The target was a bacterial plasmid stabilization protein, or possibly one domain of it.

Target sequence: MTYQLQFTDIALANLKKYPVKDQSLILGKTEQLADQPLQKSNVKRLVDFDVSYRLRAGNYRIFFERDDTLKIIDIIDILPRDRAYQRNR

Starting antibody Fv, with its heavy (H:) and light (L:) chains each numbered sequentially: VH: EVQLVESGGDLVKPGGSLKLSCAASGFTFSDYDMSWVRQTPDKRLEWVATIFFLGARTYYPDTVKGRFTISRDNAKNTLYLQMSSLKSEDTAMYYCTRLGSGKGTSSYNFGYWGQGTSVTVSS VL: NIMMTQSPSSLAVSAGEKVTMNCKSSQSLFYKFRGKDYLAWYQQKPGQSPKLLIYWASTRESGVPDRFTGSGSGTDFTLTISSVQTEDLAVYYCHQVLQIPPNTFGGGTKLEIK

Every structure and outcome described here was predicted by computation, and none was measured.

The first step, H:Tyr108Ile, left predicted affinity about where it was, and the starting design remained the parent, the best design so far. In CDR-H3, the tyrosine had rested against the target's Gln6 and hydrogen-bonded to the backbone of its Phe7. Isoleucine, shorter and without a hydroxyl, only grazed Gln6. H:Ser106 also lost a hydrogen bond to the target's Asp9, while H:Tyr59 gained contact with its Gln4. The tyrosine therefore seemed dispensable.

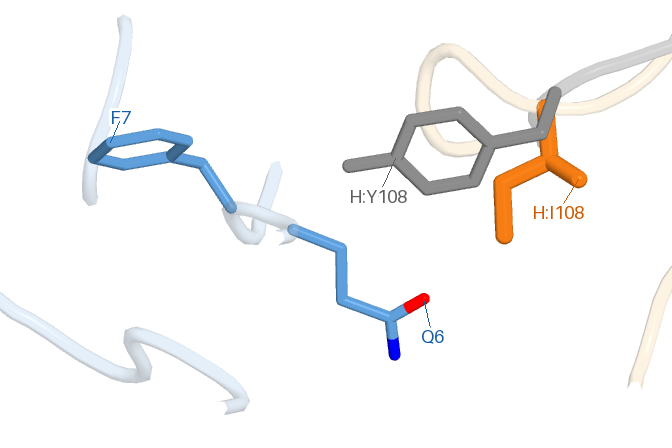
H:Tyr108Ile beside target Gln6 and Phe7, with the old side chain gray, the new one orange and target residues blue. Each close-up shows one of several predicted models, with close polar atoms joined by dashes; some don't hold up in repeat predictions, and the text doesn't count them.

The next step combined L:Tyr31Arg with L:Leu98Ala and was predicted to diminish binding sharply. The CDR-L1 tyrosine had lain against target Leu70, Ile72 and Asp74, hydrogen-bonding to the aspartate, and the CDR-L3 leucine had also covered Leu70. The variant could not be placed reliably on the target, so its contacts were unknown. Both changes removed nonpolar surface from the same patch, a plausible cause, but their effects could not be separated.

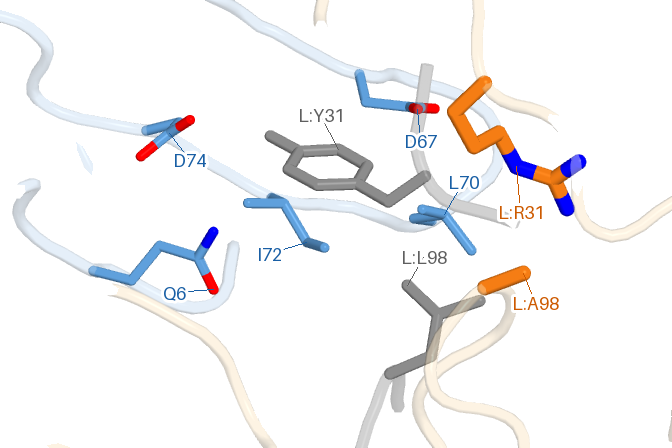
L:Tyr31Arg and L:Leu98Ala, with target Leu70, Ile72, Asp74 and their neighbors.

H:Arg57Ser, in CDR-H2, gave a poorer predicted binder. The arginine had leaned on target Leu5, hydrogen-bonded to the backbone of Glu31 and formed a salt bridge with Asp35. Serine merely brushed Glu31, and some packing shifted elsewhere. Since this change came alone, it suggested that the acidic helix favored a long, positively charged partner.

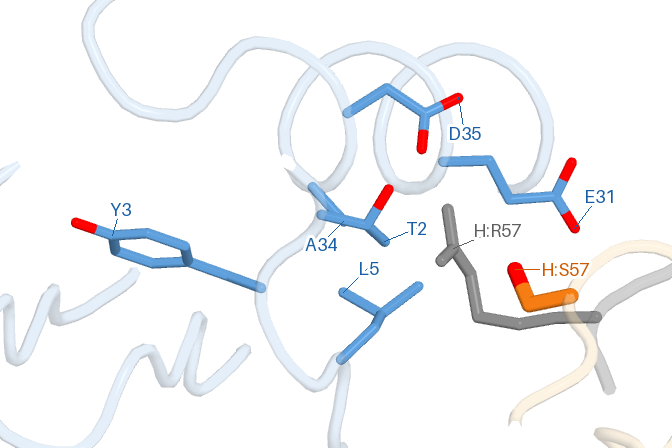
H:Arg57Ser near target Leu5, Glu31 and Asp35.

With L:Tyr31Lys and L:Ile100Pro, the antibody was far less likely to bind, by the model. Again no dependable complex emerged. Lysine could in principle have paired with target Asp74, but it lacked the ring that had covered Leu70 and Ile72. In CDR-L3, L:Ile100 had hydrogen-bonded through its backbone to target Gln4, and proline has no amide hydrogen to donate. Either change could have been responsible.

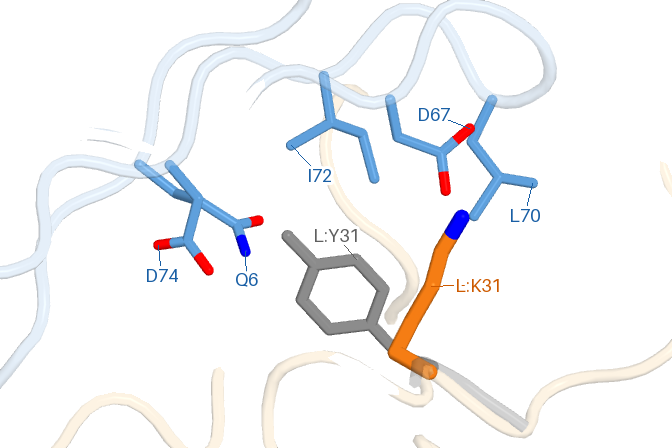
L:Tyr31Lys, laid onto the parent's pose, near target Leu70, Ile72 and Asp74.

The pair H:Ser106Pro and L:Arg34His ranked worse than the parent. The CDR-H3 serine had touched target Thr8 and held Asp9 through both its backbone and its side chain, whereas proline kept only the Thr8 contact. In CDR-L1, histidine still reached target Asp74, but with a hydrogen bond in place of arginine's salt bridge, and it no longer rested on Thr8. H:Tyr108 also let go of the Phe7 backbone. Weaker pairing with either aspartate could have explained the decline.

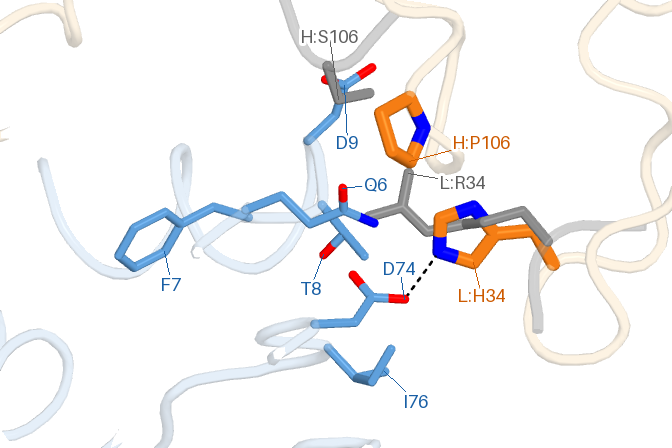
H:Ser106Pro and L:Arg34His, with target Thr8, Asp9 and Asp74.

H:Ala56Asn together with L:Ile100Thr made no real difference to predicted binding, and the parent stayed. The CDR-H2 alanine had scarcely reached target Glu31, while asparagine lay against it and made a hydrogen bond. Threonine preserved the backbone bond to Gln4, as an interaction of the main chain would allow. Meanwhile H:Ser106 lost its Thr8 contact and its side-chain bond to Asp9, which may have offset any gain.

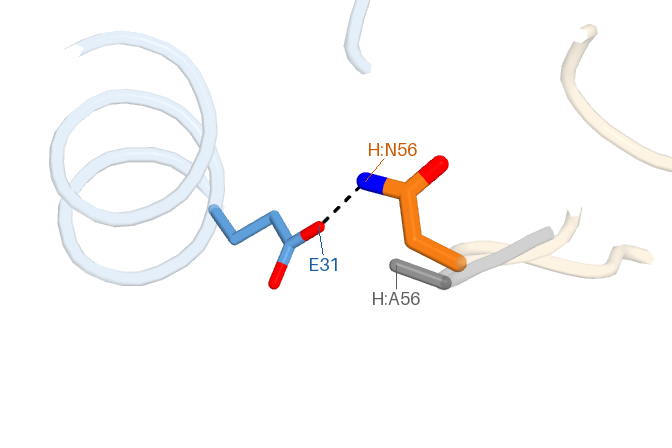
H:Ala56Asn beside target Glu31.

When H:Ser106Pro was paired with L:Phe33Met, predicted affinity decreased. This time the proline made no lasting contact with the target. The CDR-L1 phenylalanine had spanned target Glu65 and Asp67, and methionine reached only Glu65. Both proline variants had now lost the bonds to Asp9 and the H:Tyr108 bond to Phe7. That pointed toward proline disturbing CDR-H3, although it was never tested alone.

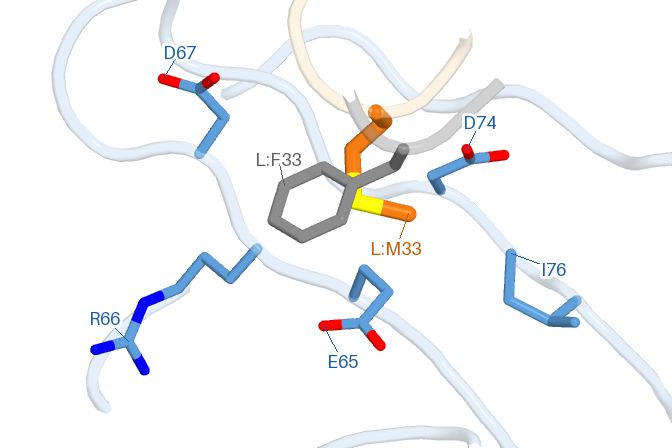
L:Phe33Met near target Glu65 and Asp67.

H:Thr105Arg with L:Gln99Leu was predicted to boost binding, and this design became the parent. In CDR-H3, arginine kept threonine's backbone bond to target Asp9 and added packing against Leu12, which the long aliphatic part of an arginine can provide. In CDR-L3, glutamine had only skimmed Gln4, whereas leucine settled against Leu70. Nearby, L:Leu98 gained a backbone bond to Gln4, and L:Ile100 packed against that residue. Better coverage of the target's leucines may have helped, with the credit belonging to the pair.

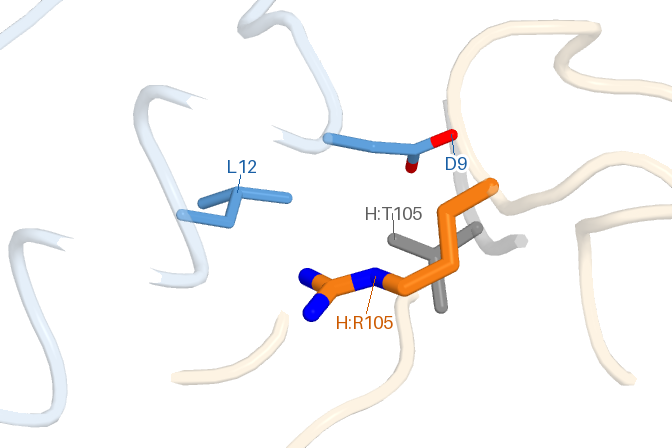
H:Thr105Arg with target Asp9 and Leu12.

Adding H:Gly104Asn and L:Pro102Asn produced a better predicted binder, and both changes were carried forward. The contacts did not explain why. H:Asn104 in CDR-H3 hardly touched target Asp9, just like the glycine before it, and position 102 in CDR-L3 had no stable target contact with either residue. L:Leu99 even lost its hold on Leu70. An effect on loop shape was possible, since glycine and proline both strongly influence the backbone.

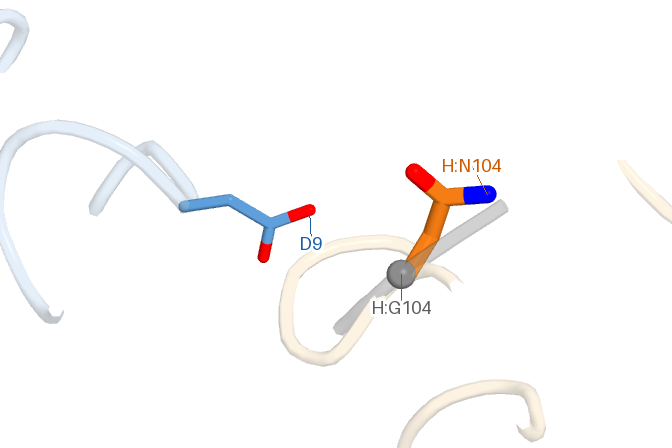
H:Gly104Asn near target Asp9.

The step with H:Lys103Tyr and L:Leu98Arg ranked far worse, and it yielded no trustworthy binding arrangement. The CDR-H3 lysine had been at the fringe of target Asp9, while the leucine had packed against Leu70 and bonded through its backbone to Gln4. Putting a charge against Leu70 was a plausible problem, but the bulky tyrosine, or the loss of lysine's charge near Asp9, could also have mattered.

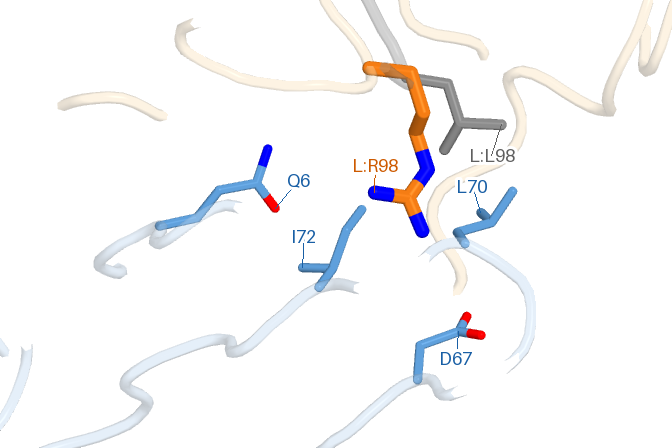
L:Leu98Arg near target Leu70 and Ile72.

L:Pro101Asn ranked about level with the parent and was not kept. The CDR-L3 proline had rested on target Gln4, and asparagine made only glancing contact, while neighboring L:Ile100 picked up Gln6. The proline's packing appeared to be minor or easily replaced.

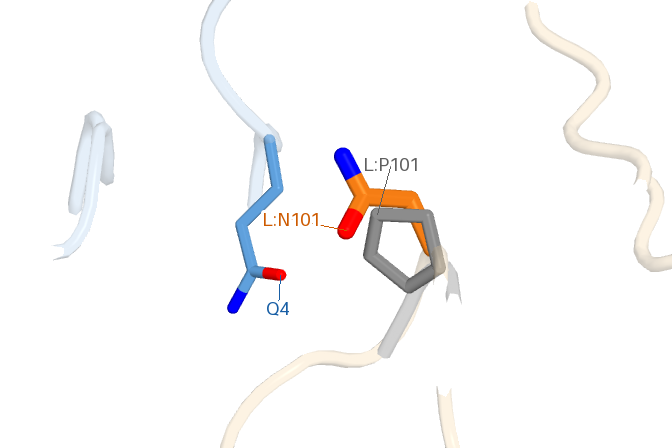
L:Pro101Asn beside target Gln4.

Next came L:Tyr31Phe and L:Arg34Tyr, and predicted affinity decreased steeply. Phenylalanine still covered target Ile72 and Asp74 and also touched Gln6, but it had no hydroxyl to bond with Asp74. The new tyrosine at 34 kept the Thr8 contact and hydrogen-bonded to Asp74, yet gave up arginine's salt bridge and its bond to the Phe7 backbone. Farther away, H:Arg57 and H:Tyr59 lost their contacts with Leu5. Plenty of packing survived in CDR-L1, which suggested that the particular polar partners of Asp74 mattered, though neither change was isolated.

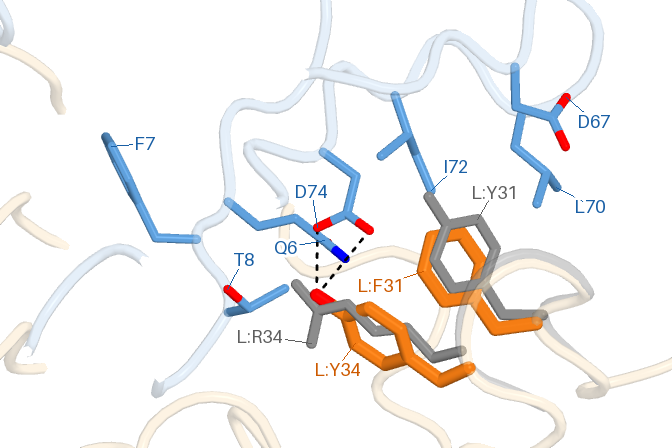
L:Tyr31Phe and L:Arg34Tyr, with target Phe7, Thr8, Ile72 and Asp74.

H:Ala56Phe made the antibody more likely to bind, by the model, and became part of the parent. Where alanine had barely met target Glu31, phenylalanine lay against Leu5, Phe7 and Leu27. Neighboring H:Phe52 gained Phe7 and H:Phe53 gained Leu15, although H:Leu54 left Leu27 and H:Arg57 lost its bond to the Glu31 backbone. The gain belonged to this single change and probably came from filling a hydrophobic patch between strand and helix. The earlier asparagine had engaged only the polar Glu31.

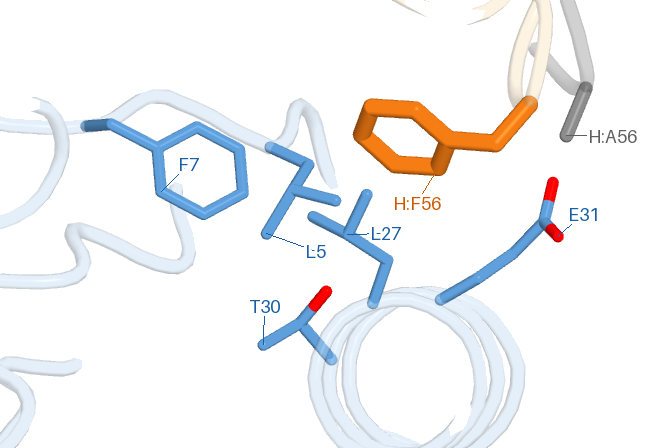
H:Ala56Phe with target Leu5, Phe7 and Leu27.

H:Tyr59Lys plus L:Lys32Thr gave a much poorer predicted binder. The CDR-H2 tyrosine had hydrogen-bonded to the backbone of target Leu5, and lysine found no steady partner. H:Phe52 also came away from Leu5 and Phe7, and H:Asp31 stopped packing against Lys16. In CDR-L1, threonine lost what had been only a faint contact with Asp67. The tyrosine was thus the likelier cause, though the pair left that unproven.

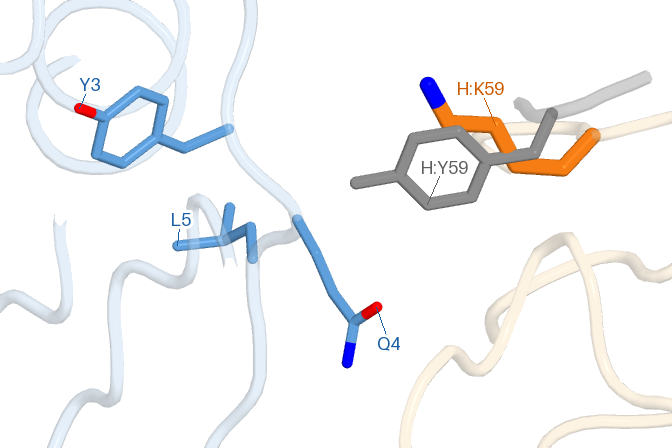
H:Tyr59Lys near target Gln4 and Leu5.

H:Ser106Thr left predicted binding essentially unchanged and was not adopted. Threonine preserved serine's bonds to target Asp9 and its contact with Thr8. It added hydrogen bonds to the backbone of Phe7 and Asp9, along with packing against Phe7, Asp9 and Leu12. Either small hydroxyl residue apparently suited the site, and the richer contacts brought no evident advantage.

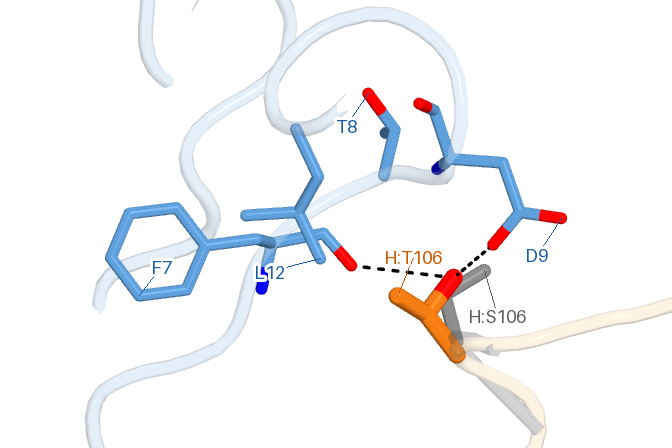
H:Ser106Thr with target Phe7, Thr8, Asp9 and Leu12.

The best design overall carried H:Ala56Phe, H:Gly104Asn, H:Thr105Arg, L:Gln99Leu and L:Pro102Asn. It ranked far better than the start, with a confidently predicted interface.

Final sequence: VH: EVQLVESGGDLVKPGGSLKLSCAASGFTFSDYDMSWVRQTPDKRLEWVATIFFLGFRTYYPDTVKGRFTISRDNAKNTLYLQMSSLKSEDTAMYYCTRLGSGKNRSSYNFGYWGQGTSVTVSS VL: NIMMTQSPSSLAVSAGEKVTMNCKSSQSLFYKFRGKDYLAWYQQKPGQSPKLLIYWASTRESGVPDRFTGSGSGTDFTLTISSVQTEDLAVYYCHQVLLIPNNTFGGGTKLEIK

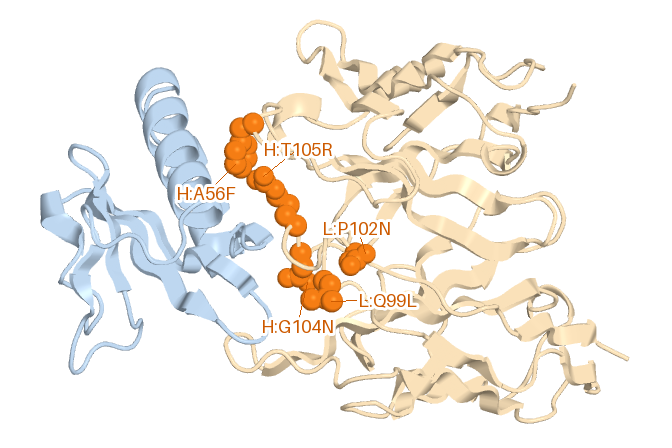
The whole final complex, with the target pale blue, the antibody pale orange and the side chains that differ from the start as orange spheres.

For this target, the predictions favored aromatic coverage of Leu5, Phe7, Leu12, Leu15 and Leu27, supplied by H:Phe52, H:Phe53 and especially the added H:Phe56. Beside that patch, they favored a long cation at H:57, facing target Glu31 and Asp35. These two preferences, at H:56 and H:57, had the support of single changes.

Paired changes suggested the rest. The better-ranked designs kept H:Tyr59 bonded to the target's Leu5 backbone, serine or threonine at H:106 for Asp9, and arginine at H:105 against Leu12. On the light chain they kept L:Tyr31 and L:Arg34 around target Asp74, and nonpolar L:Leu98 over Leu70. H:108 and L:101 tolerated the substitutions tried.

The predictions argued against shortening H:Arg57 to serine and, less directly, against proline where the backbone bonded to the target, charged side chains over Leu70 and Ile72, and stripping Asp74 of its original partners. Extra contacts alone did not guarantee a better predicted binder.